Scientist: A phenylalanine near the target's N-terminus stands out in this site, with binder helices gathered around it. The target is the flagellar assembly factor FliW from Deefgea, possibly just one domain, and the binder is a 79-residue minibinder.

The target sequence is: MQVFQSRFGQIEVDPDTIIHFPLGIPGFEDCKNYKLLHEESQDPQVLWLQSLDDSAAMFTLIEAERLGLNYMLTLSDEECDLIELKNAEDAKLFLILSRPDGSQISANTRAPLVINLQSRKGLQKLDVKADIVFRNT

The starting binder is: SMTLEELIAYVAANPNLTAGQLVEKIIQAEGNVEEARLAGDPERQRRAEELLAYIQRRARKKLYSKDDDGWEPVKPANQ

Modelled complex:
Amino acid sequence: MQVFQSRFGQIEVDPDTIIHFPLGIPGFEDCKNYKLLHEESQDPQVLWLQSLDDSAAMFTLIEAERLGLNYMLTLSDEECDLIELKNAEDAKLFLILSRPDGSQISANTRAPLVINLQSRKGLQKLDVKADIVFRNT
Amino acid sequence: SMTLEELIAYVAANPNLTAGQLVEKIIQAEGNVEEARLAGDPERQRRAEELLAYIQRRARKKLYSKDDDGWEPVKPANQ
């Protein structure tokens, strides 16, 4: 366990659980090491991706699957190598939530985070289009 | 956005806020610290920092590491 500063104060992190973004996230290129946190719940809807390099950098995430989005996403060979992605099923997609006008929550559906669950490495894929699939939930 | 005094009262009146609600209050408390710093009001800044620390402690008690719960892929419902 190692201690890091965060927007929640000091937190203890197992170094083996750190998620690495080799290129950072656009606008936060110097922040490459992250911890994924969630609320006290058996089925958490919201996650927080906390930078371990800059305590003020934290992203609120939702899994794209929870919004019923169907991405037709193709990663280049270089992108797959960056996150060591060998099987598509190992990739999980997350969307950054924000309040761009201060009133309503918006998900950035055109720039998902792609995280390889096996390697614990991720990237942000820009300029993506997604089909929205409505579900009765 | 809440003033420092409003936020103090709100947090005291609401002992059962969720982690998500507490994150929103952390952001507000950070704003109150910055406002006091820019105003050159060190006593107000100290009070805002104490409130921020208190809200952070409450939030940490409600946070879980993704890896503490295990890391399981979510299976598609329609696959």
């Amino acid at each position: 366990m190692q201690v890091f500063q965060s927007r929640f104060g000091q937190i203890e992190v197992d170094p083996d659980t750190i998620i690495h973004f080799p290129l950072g996230i656009p606008g936060f290129e110097d922040c490459k090491n992250y911890k994924l946190l969630h609320e006290e719940s058996q089925d958490p809807q919201v996650l927080w991706l906390q930078s371990l390099d800059d305590s003020a950098a934290m992203f609120t995430l939702i899994e794209a699957e929870r919004l019923g989005l169907n991405y037709m996403l193709t990663l280049s060979d270089e992108e797959c190598d960056l996150i060591e992605l060998k099987n598509a099923e190992d990739a999980k997609l997350f969307l950054i939530l924000s309040r761009p006008d201060g009133s309503q929550i918006s998900a950035n559906t055109r720039a998902p985070l792609v995280i390889n669950l096996q390697s614990r490495k991720g990237l942000q894929k820009l300029d993506v289009k997604a089909d929205i699939v409505f579900r009765n939930t | 956005s809440m003033t420092l005094e409003e936020l103090i009262a709100y947090v005291a009146a609401n002992p059962n806020l969720t982690a998500g609600q507490l994150v929103e209050k952390i952001i507000q408390a950070e704003g109150n610290v910055e406002e006091a710093r820019l105003a050159g009001d060190p006593e107000r800044q100290r009070r805002a920092e104490e409130l921020l620390a208190y809200i952070q402690r409450r939030a940490r008690k409600k946070l879980y590491s993704k890896d503490d719960d295990g890391w399981e892929p979510v299976k598609p419902a329609n696959q």

Colleague: That residue is target Phe8. The binder's second and third helices lie against it, while its first strand pairs with the target strand carrying Leu36 and His38. Every structure and outcome here is computed, and none is measured.

Scientist: Call the best design so far the reference, with each trial built on it. Does the binder replacement E30L retain, exceed or fall short of its binding?

Colleague: It is predicted to fall far short. Glu30, in the second helix, forms a salt bridge with target Arg7. Leucine cannot pair with that charge, which may explain why no reliable binding arrangement emerges.

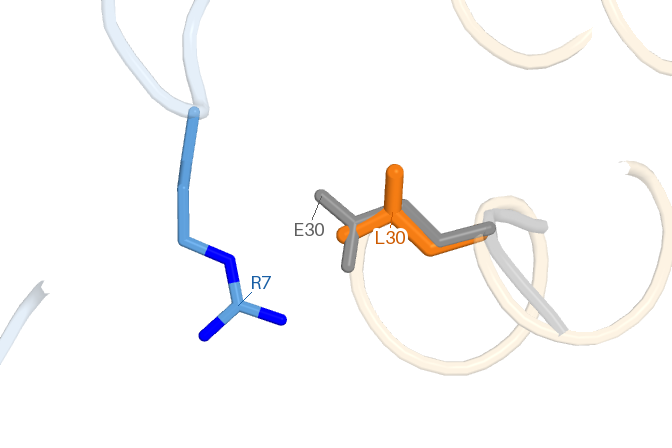
E30L near target Arg7, overlaid on the earlier pose, with the old side chain gray, the new orange and the target blue. In every panel, a dashed line is a polar contact in that particular model; the text counts only contacts that most of the models share.

Scientist: Should T18S bind worse than the reference?

Colleague: No, the prediction is about the same. Thr18, in a loop, has no stable target contact, and the smaller serine only grazes target Glu39. The reference stands.

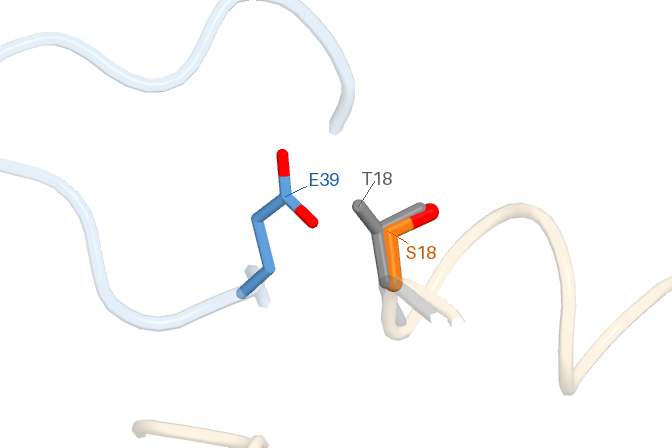
T18S beside target Glu39.

Scientist: Is Y64F an improvement?

Colleague: No, predicted binding is neither better nor worse. Both rings rest on target His38 and Glu40, and the strand keeps its backbone hydrogen bond to His38. The hydroxyl seems dispensable, though Tyr64 stays.

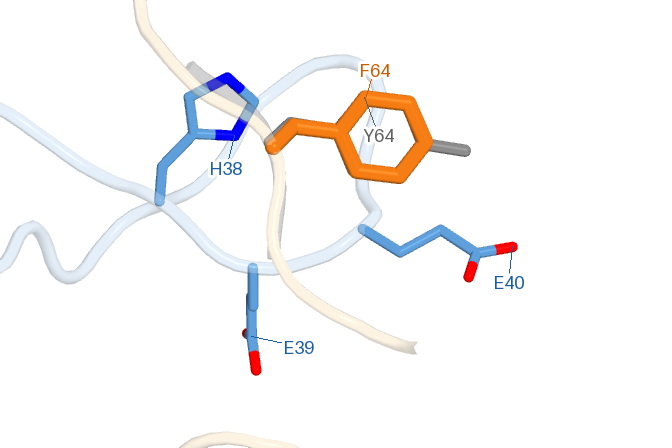
Y64F with target His38, Glu39 and Glu40.

Scientist: How does E35A with D68G compare with the reference?

Colleague: It should retain the same binding. Binder position 35, in the second helix, has no lasting target contact either way. Loop residue 68 now brushes target Arg120, and binder Ala19 gains a backbone hydrogen bond to target Glu39. Neither replacement is kept.

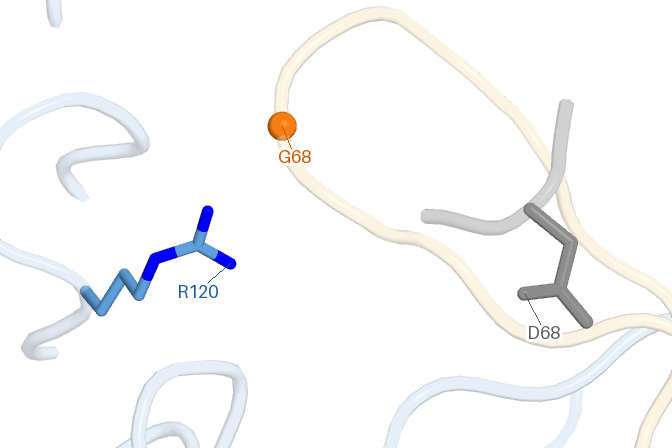
D68G near target Arg120, with the old binder overlaid on the new pose.

Scientist: Would K62D with L63F bind worse?

Colleague: Yes, far worse in the prediction. Binder Lys62 bonds backbone to backbone with target Glu40, and binder Leu63 nestles against target Phe8 and Trp48. The variant has no trustworthy placement. Aspartate might repel Glu40, or phenylalanine might crowd the aromatic pair.

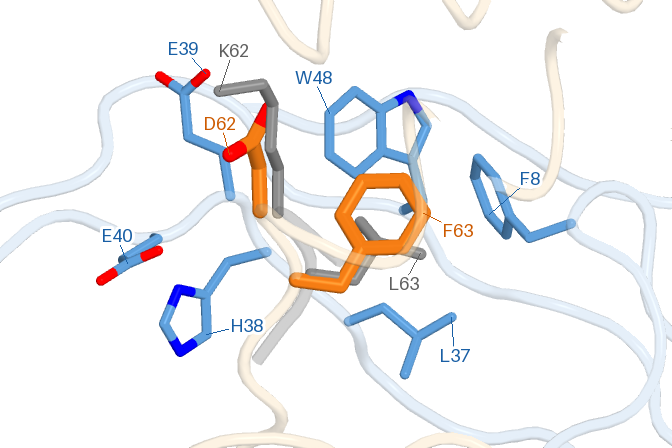
K62D and L63F among target Phe8, Glu40 and Trp48.

Scientist: Does A19F with K62Y improve binding?

Colleague: No, a large regression is predicted. Ala19, in the second helix, fits against target Glu39 and Trp48, where a ring may lack room. But tyrosine could also disturb binder position 62's backbone pairing, and the modelled complex is too uncertain to tell.

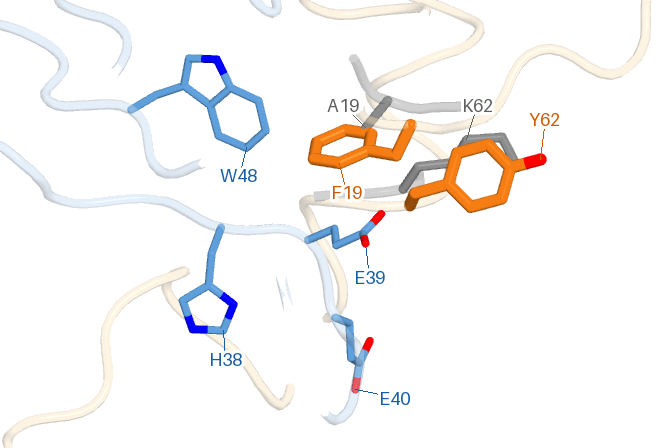
A19F and K62Y near target Glu39, Glu40 and Trp48.

Scientist: Does E30A match, exceed or fall short of the reference?

Colleague: It is expected to fall far short. Like leucine, alanine gives up the salt bridge to target Arg7 and yields no convincing complex. Two side chains of different size faring alike suggest that the charge matters.

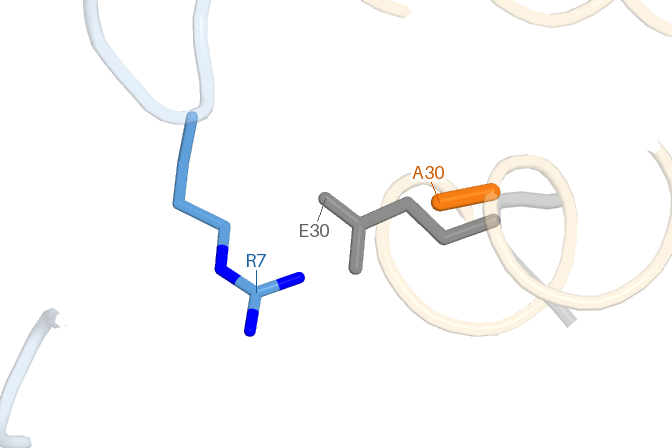
E30A beside target Arg7.

Scientist: Should S65Q weaken binding?

Colleague: No, it should bind about as well. Ser65, on the first strand, hydrogen-bonds to target Lys35. Glutamine instead reaches the backbone of target Glu12 and leans on Lys35 and Leu37, apparently an even trade. Serine stays.

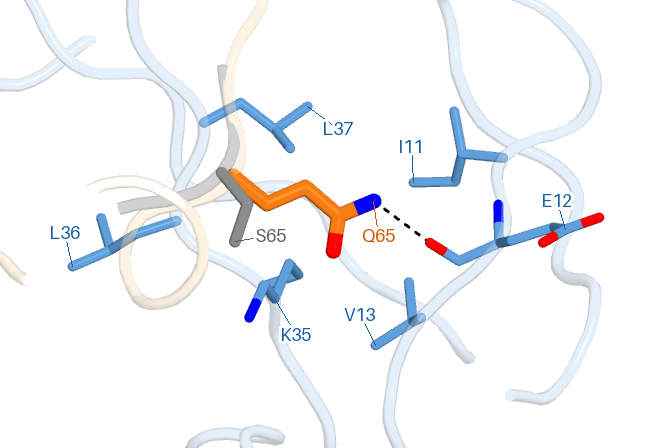
S65Q with target Glu12, Lys35 and Leu37.

Scientist: Is Q56Y with Y64A an improvement?

Colleague: No, a large predicted regression. Gln56, in the third helix, touches target Phe8 and hydrogen-bonds to the backbone of target Arg7. Its amide and binder Tyr64's ring disappear together, leaving no dependable pose, so either loss could be responsible.

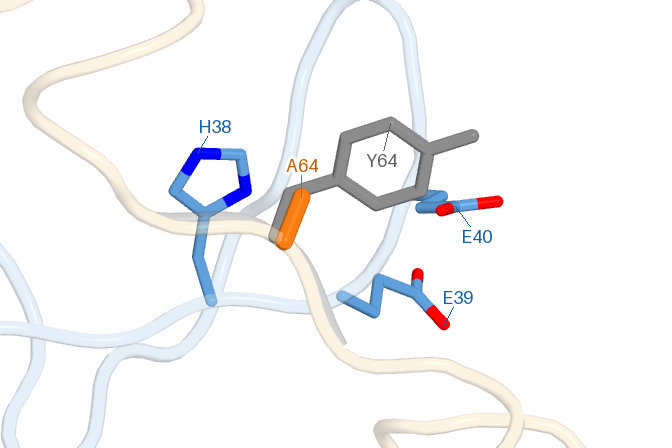
Y64A near target His38, Glu39 and Glu40.

Scientist: Where does R60Y with D69T stand against the reference?

Colleague: Its computed binding falls short. Binder Arg60 lies against target Phe8 and hydrogen-bonds to its backbone, whereas tyrosine only skims Phe8 and Gln10. In the binder's loop, threonine loses Asp69's hydrogen bond to target His38. Both losses may contribute.

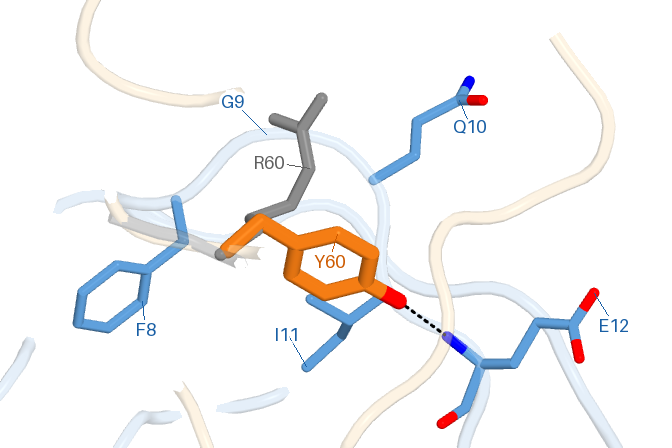
R60Y beside target Phe8 and Gln10.

Scientist: Would E30N with Y64S bind worse?

Colleague: Yes, far worse, as modelled. The binder loses both the charge facing target Arg7 and the ring covering target His38, and cannot be placed reliably. This fits the other Glu30 replacements, without isolating either change.

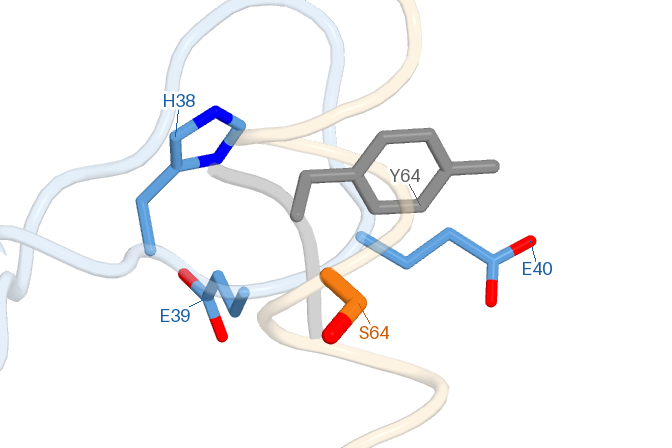
Y64S near target His38 and Glu40, overlaid on the earlier pose.

Scientist: Does K66Y represent an improvement?

Colleague: Yes, a predicted improvement, and it becomes the reference. Tyrosine preserves this strand position's backbone bond to target Leu36 and its packing against Leu36 and His38. It also reaches target Leu47 and hydrogen-bonds to target Glu63 and Lys92. A ring with a polar tip plausibly suits this hydrophobic patch edged with charges.

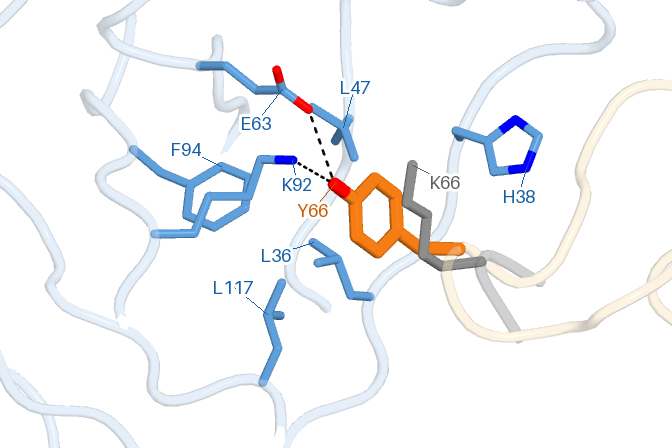
K66Y among target Leu36, His38, Leu47, Glu63 and Lys92.

Scientist: Does T18S with V23L retain, exceed or fall short of that binding?

Colleague: It is predicted to exceed it, and both carry forward. In the second helix, Leu23 keeps valine's contacts with target Phe8 and Trp48 and extends to Met58. Binder Ser18 and the Gly20 backbone now hydrogen-bond to target Glu39, although binder Glu24 loses its salt bridge to target Arg99. T18S alone was neutral, which points toward leucine, but serine's new bond leaves the credit uncertain.

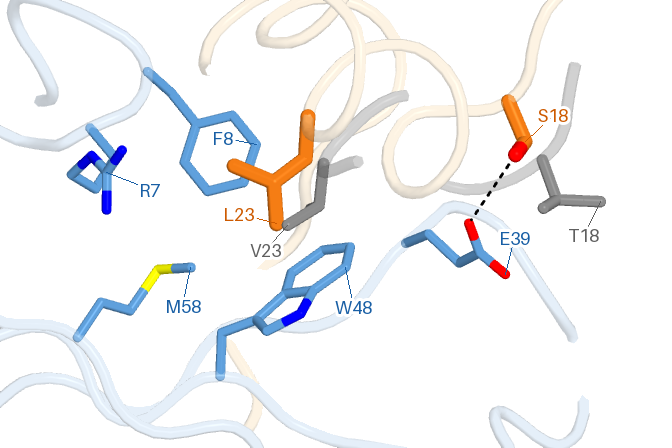
T18S and V23L with target Phe8, Glu39, Trp48 and Met58.

Scientist: Should K62R bind worse than this reference?

Colleague: No, about the same is expected, so lysine stays. Arginine preserves the positive charge and the backbone bond to target Glu40. Binder Asp67 and Asp68 gain salt bridges to target Lys35, without evident benefit.

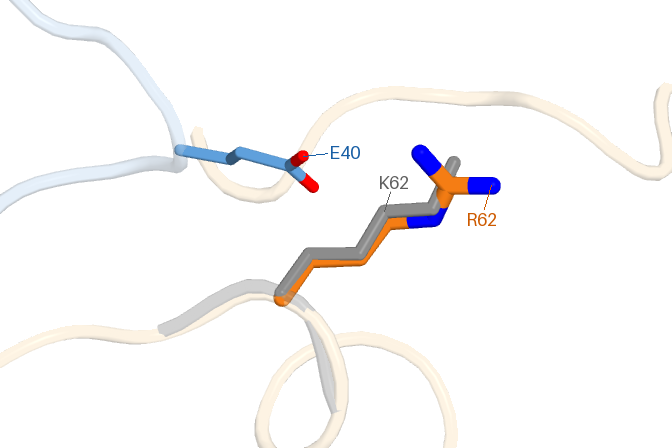
K62R beside target Glu40.

Scientist: Is K61E with K62R an improvement?

Colleague: No, modelled binding is neither better nor worse, and neither is kept. At the end of the third helix, position 61 loses a glancing contact with target Glu40, while Arg62 forms a salt bridge to it. That pairing appears to bring no net gain here.

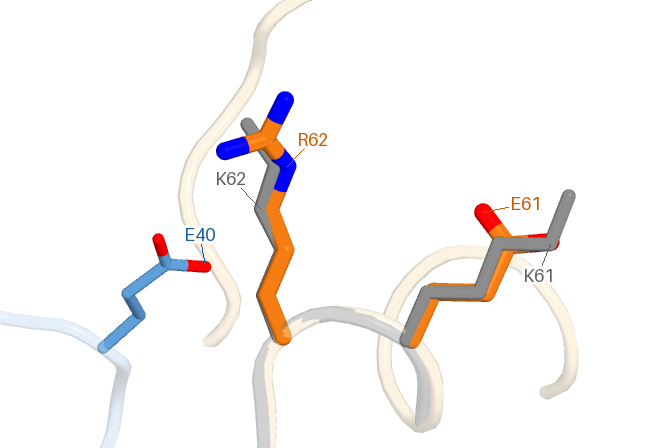
K61E and K62R around target Glu40.

Scientist: How does R60A with L63F compare?

Colleague: It falls far short in the prediction. Alanine loses Arg60's hydrogen bonds to the backbone of target Phe8 and Gln10. Binder Phe63 still meets target Phe8 and Trp48, but not Leu37. The binder shifts, and its Ser18 and Gly20 release target Glu39. Both positions figured in earlier setbacks, though never alone.

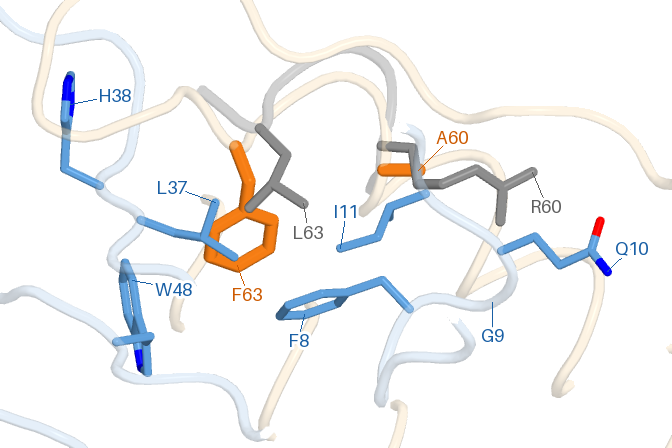
R60A and L63F among target Phe8, Gln10, Leu37 and Trp48.

Scientist: Would L51V with D68G bind worse?

Colleague: No, it is predicted to bind better and becomes the reference. Position 51, in the third helix, has no stable target contact before or after. Gly68 brushes target Leu117 and Arg120, where aspartate brushed Thr17 and Arg120. The binder shifts, its Tyr66 trading packing on target Leu36 and His38 for Leu117. Glycine's flexibility might help, but D68G was neutral alongside E35A, and the contacts don't explain the gain.

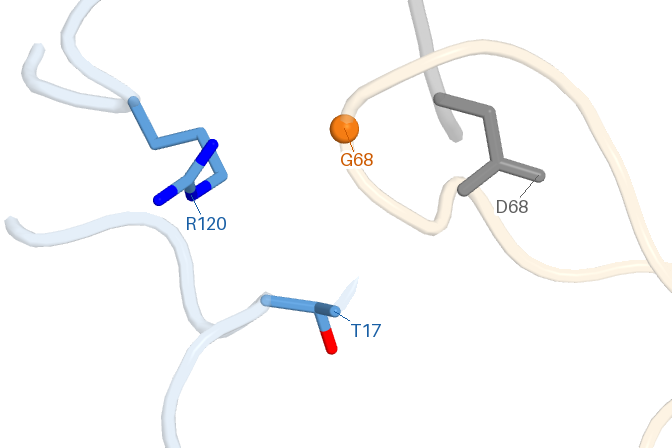
D68G near target Thr17 and Arg120.

Scientist: Does K75E improve binding?

Colleague: No, predicted binding is about unchanged, and Lys75 stays. This loop position loses its backbone bond to target Glu12, and binder Ala77 leaves target Val3, suggesting that these tail contacts contribute little.

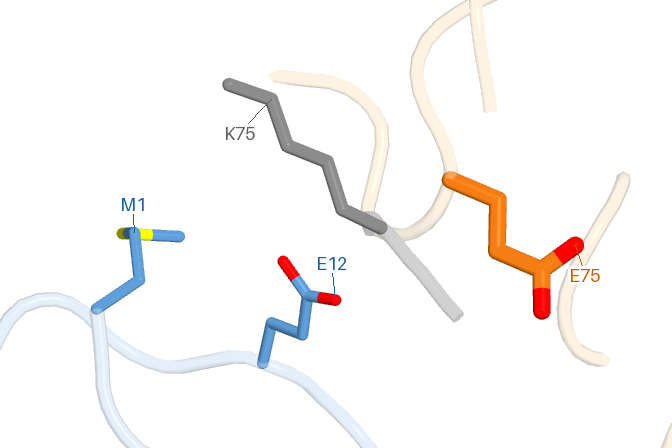
K75E with target Met1 and Glu12.

Scientist: Which design comes out best overall?

Colleague: The one carrying T18S, V23L, L51V, K66Y and D68G. It is predicted to bind far better than the start, with a confidently modelled interface.

Its sequence is: SMTLEELIAYVAANPNLSAGQLLEKIIQAEGNVEEARLAGDPERQRRAEEVLAYIQRRARKKLYSYDGDGWEPVKPANQ

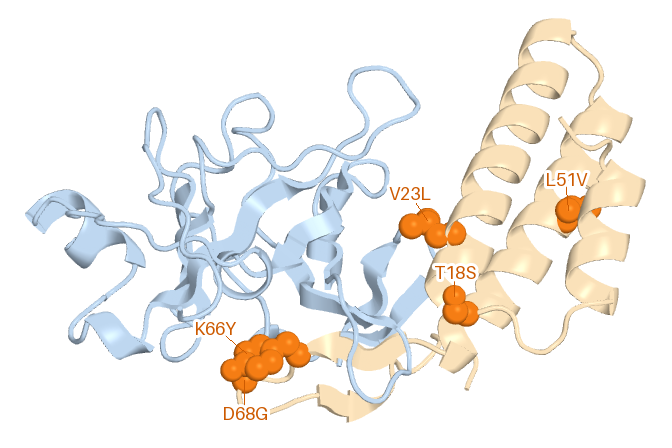
The final complex, with the target pale blue, the binder pale orange and the changed side chains as orange spheres.

Scientist: What does this target want from a binder?

Colleague: The predictions favor a snug, nonaromatic surface around target Phe8 and Trp48, supplied by binder Ala19, Leu23, Ile26, Ala59 and Leu63. Polar anchors surround it: binder Glu30 pairs with target Arg7, binder Gln56 and Arg60 hold the nearby target backbone, and binder Ser18 and Gly20 engage target Glu39.

They also favor backbone pairing with target Leu36, His38 and Glu40, with an aromatic ring at binder position 64 and tyrosine at 66, while binder Trp71 covers target Leu36 and Leu47. Binder position 62 accepts lysine or arginine, and 65 serine or glutamine.

The clearest thing to avoid is removing Glu30's negative charge. With less certainty, because those replacements came in pairs, the predictions also disfavor rings at binder positions 19, 56 and 63, aspartate or tyrosine at 62, small residues at 64, and losing Arg60.